# Notes on a Nanobody Interface: Edits Against a Putative Pre-16S rRNA Nuclease

The target is the putative pre-16S rRNA nuclease of the bacterium Brockia lithotrophica; the sequence used may be one domain of it. The binder is a nanobody, a single antibody domain that usually makes contact through three loops, CDR1, CDR2 and CDR3.

Target sequence: MGRVLALDVGTRTIGVAVSDPLGITAQGLETIFRRGGNEYARLLELLEKYEVTTVVIGYPRHLDGRPGETARQAEDVARFLAKRTDVEIVFWDERLTTQEALRALREAGASPARKKERKDVLAAQLLLDSYLRRRKGGTP

Starting binder sequence: EVQLVESGGGLVQTGDSLRLSCAASGSILSLNDLAWFRQAPGKQRELVARVLPSGFAVYADFAKVRFTISRDTAKQTVYLQMSSLRPEDTAVYYCAVIRGKLKYWGQGTQVTVSS

In silico complex, binder last:
């Protein structure tokens, strides 16, 4: 059995969350800072370390369904993973999860820099939780 | 169970087009990554194209311009449209489903491109 890794891909950072081995719960893991491609090496490390079998990538969309501003960033990560690995790759709608993450952090009083880092991880965790709940309604 | 059946291969001439088909059972087309791989004599099996459930497609460099992967959920089929075929495209082409890092293969269909 393998874990699910969820990615909230931005222009400068990637928020990461991971499931338990049974794919039931979501846990925020880390923020990867994107610098000259080093983020891809870190992603491969995480896939190996956690024996990940599925990567869920948030796909930003406007409320009317059009691709959002960072859709290209998500697609670039998906393209990298699809070419170099055999993990299953799923795009998942992330409308509003970033706003939920920001709201929670404002209530906790986090500094601006810490809010950004924690927001990305929390958004990835919310994305993963959404995916895992819907997957429970389908066949394995 | 995953069941994949390829068809559409054959002997064609340089410059021809050919469409490969892969019939897939059940909900595979809507829920899984689907891919085409190929294996030329004496070479390792290599990715040609991969399509996600969303429809997002990824191509090997050699295929990027000349080949198109697509799917038709109503017909439970994934396609590889190949154009401007060259002798180096000669290979057995395999349809694959990727599910949790496991790959399930069809039996393959031979494509032979003559000069």

Residues are numbered sequentially along each chain, not by an antibody scheme. All structures and rankings here came from computation; nothing was measured at the bench.

The site on the target combines a helix (E75, A78, R79, L81, A82, K83), strand residues (T54, E88, I89, F91) and loop residues (T53, T85, D86, V87). It therefore offers a greasy patch around I89 and F91, acidic side chains at D86 and E88, basic ones at R79 and K83, and exposed backbone at A82, T85, V87 and I89.

In the starting model, the binder's CDR2 covered the helix and the greasy patch, its CDR1 sat by E88 and I89, and its CDR3 lay along T53, D86, V87 and E88. Binder residue D61, in the framework, formed a salt bridge with target K83. Each trial below edited the parent sequence, meaning the best-ranked design up to that point.

## Trial 1: V58I

Binder residue V58, in CDR2, lay against R79, A82 and K83 on the target's helix. The edit to isoleucine kept the side chain greasy and added one carbon.

The variant ranked lower in the predictions, so V58 stayed. I58 touched the same three target residues, and the contacts alone do not explain the drop. Perhaps the extra carbon was a tight fit.

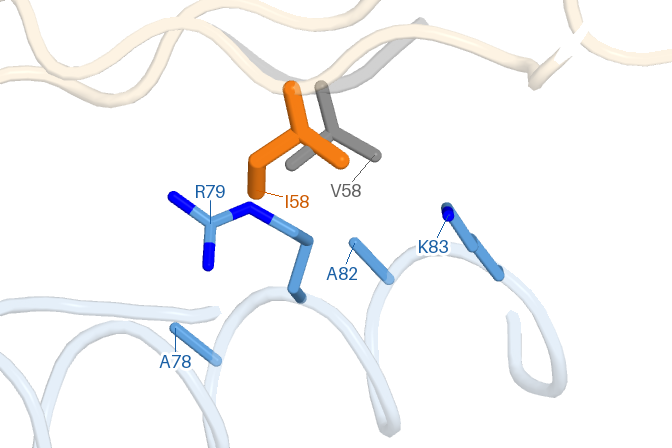
Close-up of V58I beside target residues A78, R79, A82 and K83, with the old side chain in gray, the new one in orange and the target in blue. Throughout, dashed lines are the polar contacts of just the one model drawn; the text follows the consensus of the predictions, so the two can differ.

## Trial 2: L31Y + I98L + K103R

In the parent sequence, L31 in CDR1 grazed target E88, and I98 in CDR3 had light contact with D86, V87 and E88. K103, also in CDR3, rested on target D86 and formed a salt bridge with it.

This combination was predicted to be weaker than the parent sequence, which was kept. R103 preserved the salt bridge, as expected of another positive side chain. Y31 still only grazed E88, L98 no longer reached V87, and the unedited binder residue K101 also lost its contact with V87. Thinner contact around V87 may have contributed, but the trial cannot say which edit was responsible.

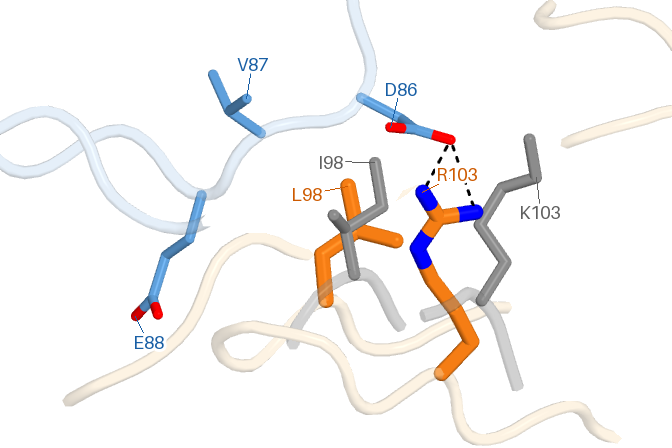
Close-up of K103R and I98L beside target residues D86, V87 and E88.

## Trial 3: L29V + D33E + S54N

L29, in CDR1, had no lasting contact with the target. D33, in the same loop, lay against E88, and its side chain hydrogen-bonded to the backbone of I89. S54, in CDR2, rested on target F91.

The triple variant ranked far lower, and none of its edits was carried forward. The model gave no trustworthy placement for it, so its new contacts cannot be read. Two residues that touched the target had changed at once, and the loss cannot be assigned to either.

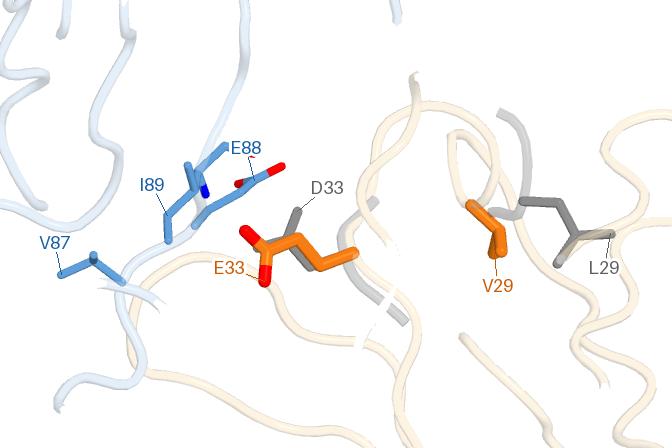
Close-up of D33E and L29V, laid onto the earlier design's pose, beside target residues V87, E88 and I89.

## Trial 4: L31V + R50L + G100A

R50, in CDR2, was the most connected residue here: its side chain hydrogen-bonded to the backbone of target residues A82, T85 and V87 and also lay against A82. L31 merely grazed E88, while G100 in CDR3 used its own backbone to hydrogen-bond with E88.

The predicted ranking fell steeply, and the parent sequence stood. No reliable pose came back. Leucine cannot form hydrogen bonds through its side chain, so losing the arginine is a plausible cause, though two other edits were present.

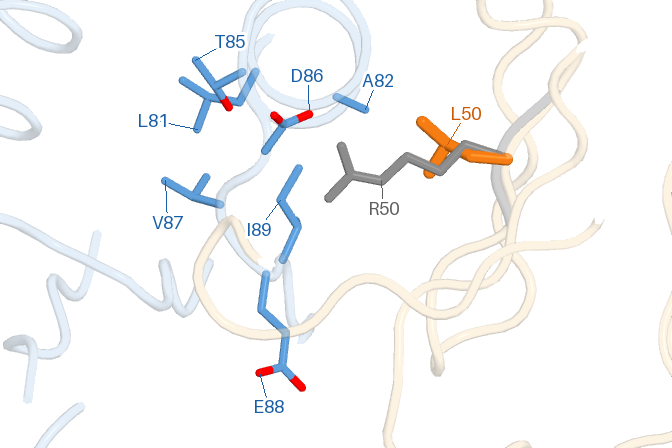
Close-up of R50L, laid onto the earlier design's pose, beside target residues L81, A82, T85, D86, V87, E88 and I89.

## Trial 5: R50M

Here the same arginine was edited alone. Methionine is long and flexible but uncharged.

Once more the variant ranked far lower, and R50 remained in place. The model could not settle on a binding pose. With no other edit involved, the drop belongs to this position. The likely reason is that methionine could fill some of the space but could not replace the arginine's hydrogen bonds to the target's backbone.

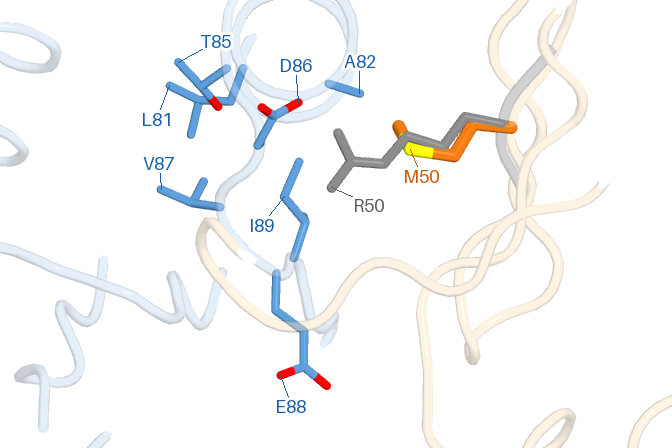
Close-up of R50M, laid onto the earlier design's pose, beside target residues L81, A82, T85, D86, V87, E88 and I89.

## Trial 6: L52W + S54M + F56R

All three residues belong to CDR2. L52 lay against target I89 and F91, S54 against F91, and F56 against E75 and F91.

The result was a far lower predicted rank, leaving the parent sequence as it was. Its pose was too uncertain to interpret. Putting a charged arginine where an aromatic ring had met F91 may have hurt, as may the bulk of tryptophan, but the trial does not separate them.

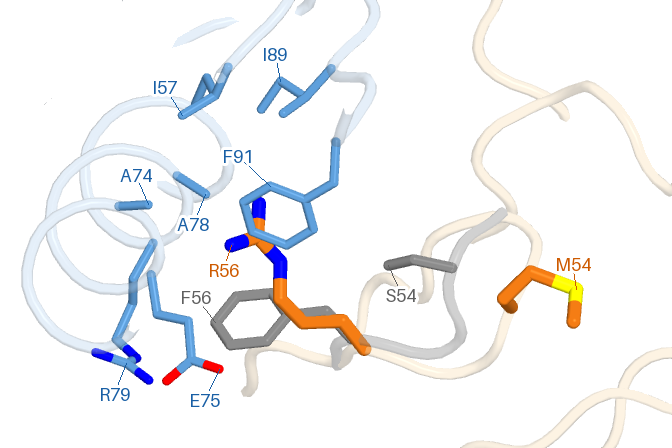
Close-up of S54M and F56R, laid onto the earlier design's pose, beside target residues I57, A74, E75, A78, R79, I89 and F91.

## Trial 7: K101G

K101, in CDR3, lay against target T53 and V87. Glycine removed the whole side chain.

This variant ranked higher, and K101G became part of the parent sequence. G101 itself made only light contact with T53 and D86. Nearby, I98 now rested on target D86, while D33 lost its hydrogen bond to the backbone of I89. One inference is that the long, charged lysine had gained little from its uncharged neighbors T53 and V87, and that the loop did better without its bulk.

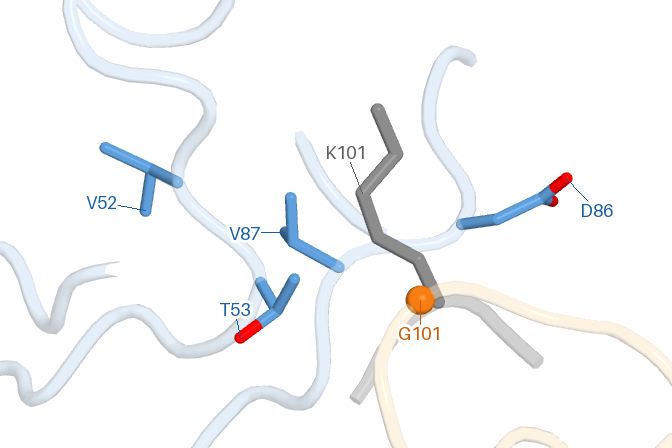
Close-up of K101G beside target residues V52, T53, D86 and V87.

## Trial 8: D33V + L52M + R99N

In the new parent sequence, D33 had only light contact with target V87, E88 and I89. L52 still lay against I89 and F91, and R99 in CDR3 grazed E88.

The three edits together ranked far lower and were dropped. No dependable pose was produced. D33V and R99N both removed charge near the target's strand, and L52M altered a greasy contact, but nothing here isolates the cause.

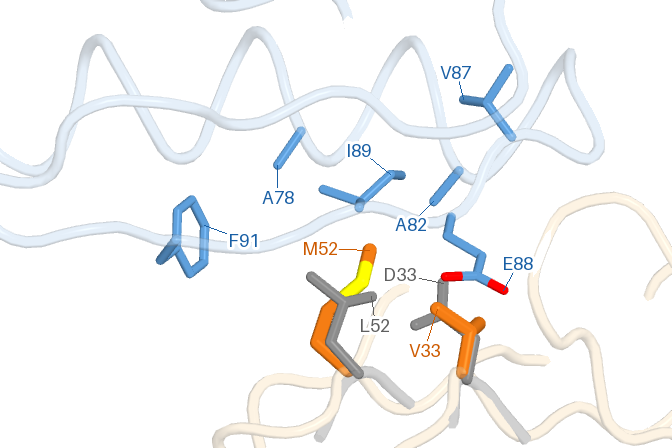
Close-up of L52M and D33V, laid onto the earlier design's pose, beside target residues A78, A82, V87, E88, I89 and F91.

## Trial 9: L52I + P53E + F56Y

L52 lay against target I89 and F91, its neighbor P53 grazed I89, and F56 rested on E75 and F91.

The variant was predicted to rank lower, so the parent sequence did not change. On paper the contacts looked good: I52 and Y56 kept their partners, Y56 added a hydrogen bond to target R79, and D33 regained its bond to the backbone of I89. E53 lightly touched I89 and V90. A charged glutamate beside those two greasy residues is one possible cost, but the edits were not tested apart.

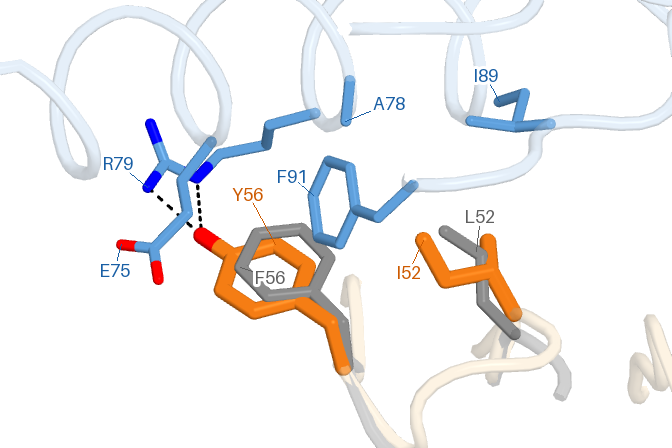
Close-up of F56Y and L52I beside target residues E75, A78, R79, I89 and F91.

## Trial 10: D33E

D33 was in light contact with target V87, E88 and I89. Glutamate carries the same negative charge on a side chain one carbon longer.

On its own, this edit ranked lower, and D33 was retained. E33 did hydrogen-bond to the backbone of I89. Meanwhile, I98 shifted its contact from target D86 to E88, and K103 no longer lay against D86. The gain in CDR1 may have been outweighed by the disturbance in CDR3.

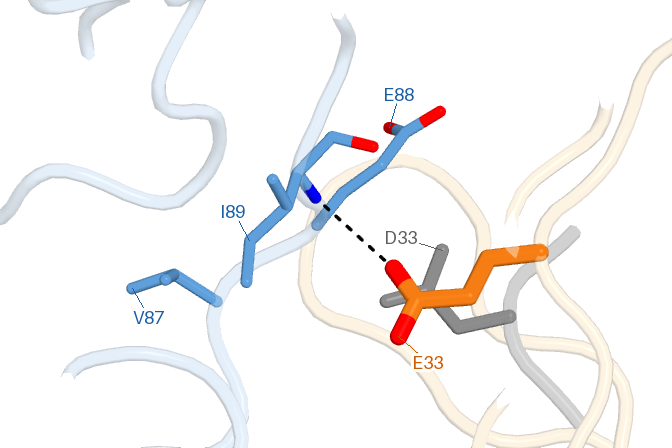
Close-up of D33E beside target residues V87, E88 and I89.

## Trial 11: L31T + N32H + G101A

L31 had no lasting contact in this parent sequence. N32, next to it in CDR1, grazed target E88, and G101 in CDR3 lightly touched T53 and D86.

Together the edits ranked lower, and none was adopted. H32 hydrogen-bonded to E88, D33 recovered its bond to the backbone of I89, and A101 rested on T53, but I98 lost its contact with D86. Even alanine's small side chain may have unsettled CDR3, although L31T could equally be at fault.

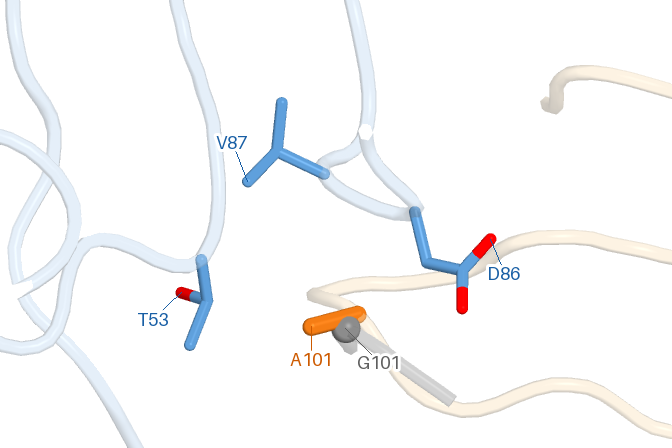
Close-up of G101A beside target residues T53, D86 and V87.

## Trial 12: L52F + F56N + L102T

L52 lay against target I89 and F91, F56 against E75 and F91, and L102 in CDR3 grazed D86.

The predicted rank dropped a long way, and the parent sequence was kept. The modelled complex was too doubtful to yield contacts. Asparagine is small and polar, a poor substitute for an aromatic ring beside F91, which may explain part of the loss; the other two edits remain possible causes.

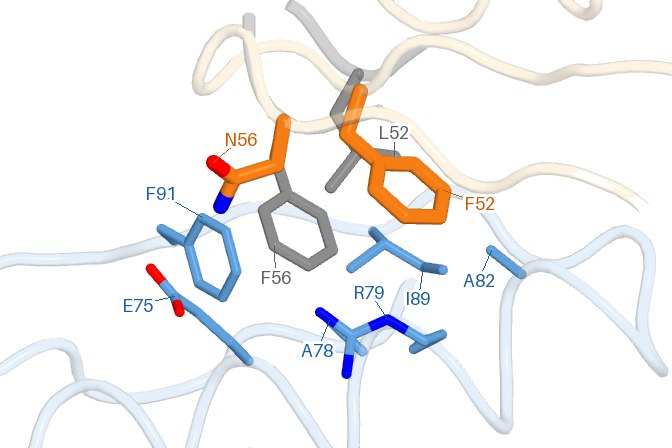
Close-up of F56N and L52F, laid onto the earlier design's pose, beside target residues E75, A78, R79, A82, I89 and F91.

## Trial 13: I98T

I98, in CDR3, rested on target D86. Threonine is smaller and more polar.

This single edit ranked far lower, so I98 stayed. T98 kept only light contact with D86 and E88. The simplest reading is that this spot needed the isoleucine's greasy bulk.

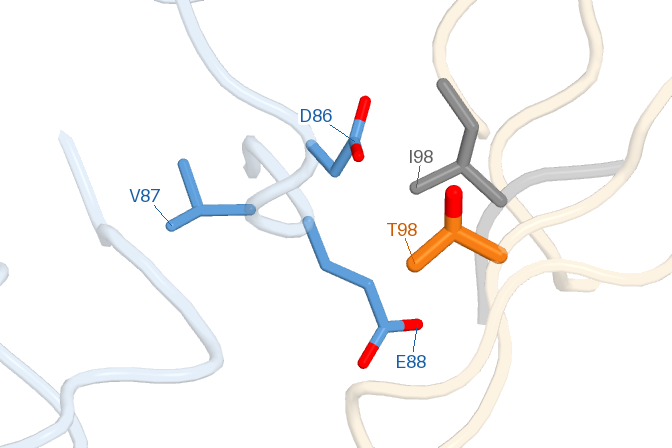
Close-up of I98T beside target residues D86, V87 and E88.

## Trial 14: N32H

N32 grazed target E88. This was the CDR1 edit from trial 11, now made alone.

The variant ranked level with the parent sequence and did not replace it. H32 again hydrogen-bonded to E88, yet the new bond brought no predicted gain. The result also suggests that N32H was not what lowered trial 11.

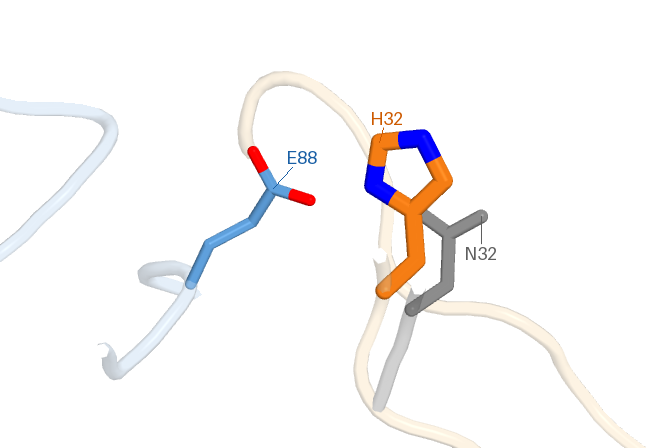
Close-up of N32H beside target residue E88.

## Trial 15: N32H + D33E + P53V

N32 grazed target E88, D33 was in light contact with V87, E88 and I89, and P53 in CDR2 touched I89 lightly.

The trio ranked higher, and all three edits entered the parent sequence. H32 hydrogen-bonded to E88, and E33 to the backbone of I89. G101 and target T53 gained a hydrogen bond between their backbones, I98 gave up its contact with D86, and V53 had no lasting contact. Alone, N32H had made no difference and D33E had ranked lower, so the benefit came either from the combination or from P53V, which was never tried by itself.

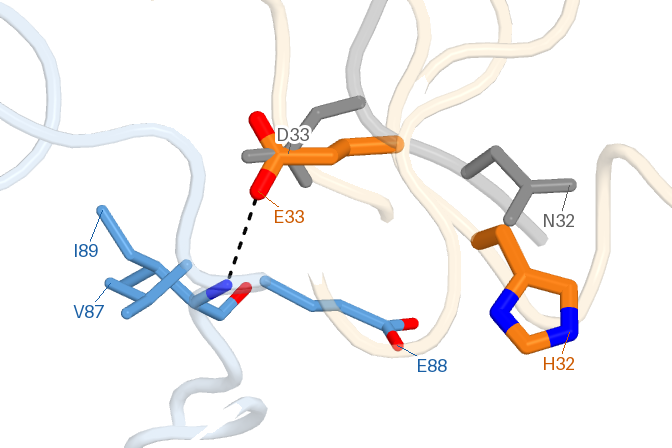
Close-up of D33E and N32H beside target residues V87, E88 and I89.

## Trial 16: L52R

L52 lay against target I89 and F91. Arginine is longer and positively charged.

The variant ranked far lower, and L52 was kept. No confident placement emerged. A charged side chain was probably a poor match for the greasy surface of I89 and F91.

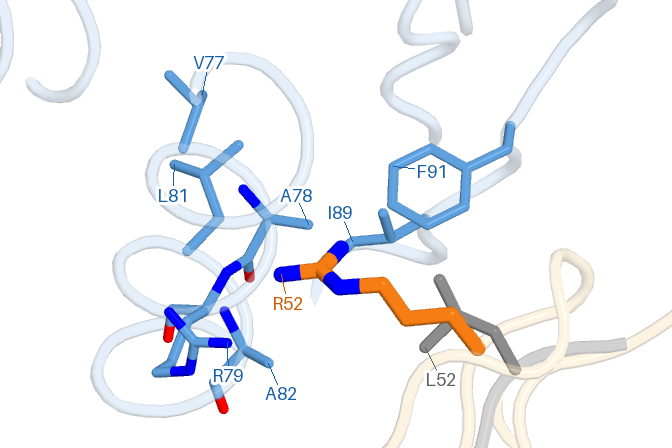
Close-up of L52R, laid onto the earlier design's pose, beside target residues V77, A78, R79, L81, A82, I89 and F91.

## The Best Design

The best design overall was the one from trial 15, carrying N32H, D33E, P53V and K101G. It was predicted to rank far above the starting binder, with moderate confidence in its modelled interface.

Final binder sequence: EVQLVESGGGLVQTGDSLRLSCAASGSILSLHELAWFRQAPGKQRELVARVLVSGFAVYADFAKVRFTISRDTAKQTVYLQMSSLRPEDTAVYYCAVIRGGLKYWGQGTQVTVSS

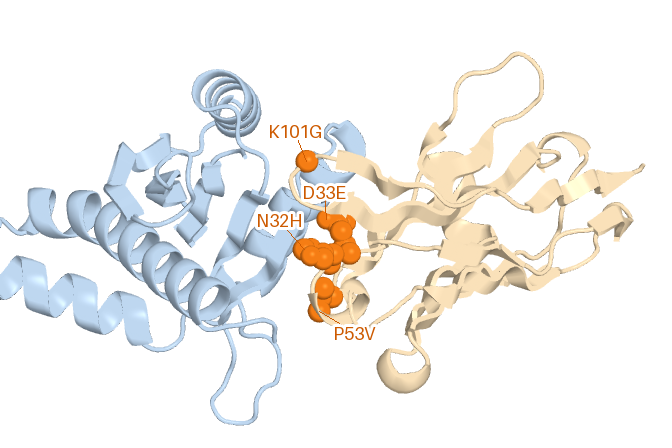
The whole final complex, with the target in pale blue, the binder in pale orange, and the side chains that differ from the start as orange spheres.

## What This Target Wants From a Binder

The predictions favor a CDR2 that pairs one arginine with a greasy surface. Position 50 has the clearest case: R50 reached the target's backbone at A82, T85 and V87, and methionine alone was enough to undo the design. Position 52 should stay greasy against I89 and F91. Arginine there ranked far lower by itself, and no substitute tried in combination did better than leucine. An aromatic ring suits position 56, though its replacements were only tested alongside other edits. Valine is preferred at 58, where even isoleucine cost rank.

In CDR3, the predictions favor isoleucine at 98 over threonine, and glycine over lysine at 101. Alanine at 101 was tried only in a lower-ranking combination. G100 met E88 through its backbone, and a positive side chain at 103 can pair with D86. In the framework, D61 kept its salt bridge with K83, but that position was never edited.

CDR1 calls for more caution. Histidine at 32 can bond to E88, and glutamate at 33 can reach the backbone of I89, but their value seemed to depend on context, and the part played by valine at 53 is unknown. One loose end remains in the final model: binder K64 sits near target K83, and both are positive, so that corner may be worth a look.

The broad lesson is to match greasy with greasy at I89 and F91, to place positive charge by D86 and negative charge by K83, and to avoid giving up R50. An added hydrogen bond did not guarantee a better predicted rank: several variants gained one and still ranked no higher.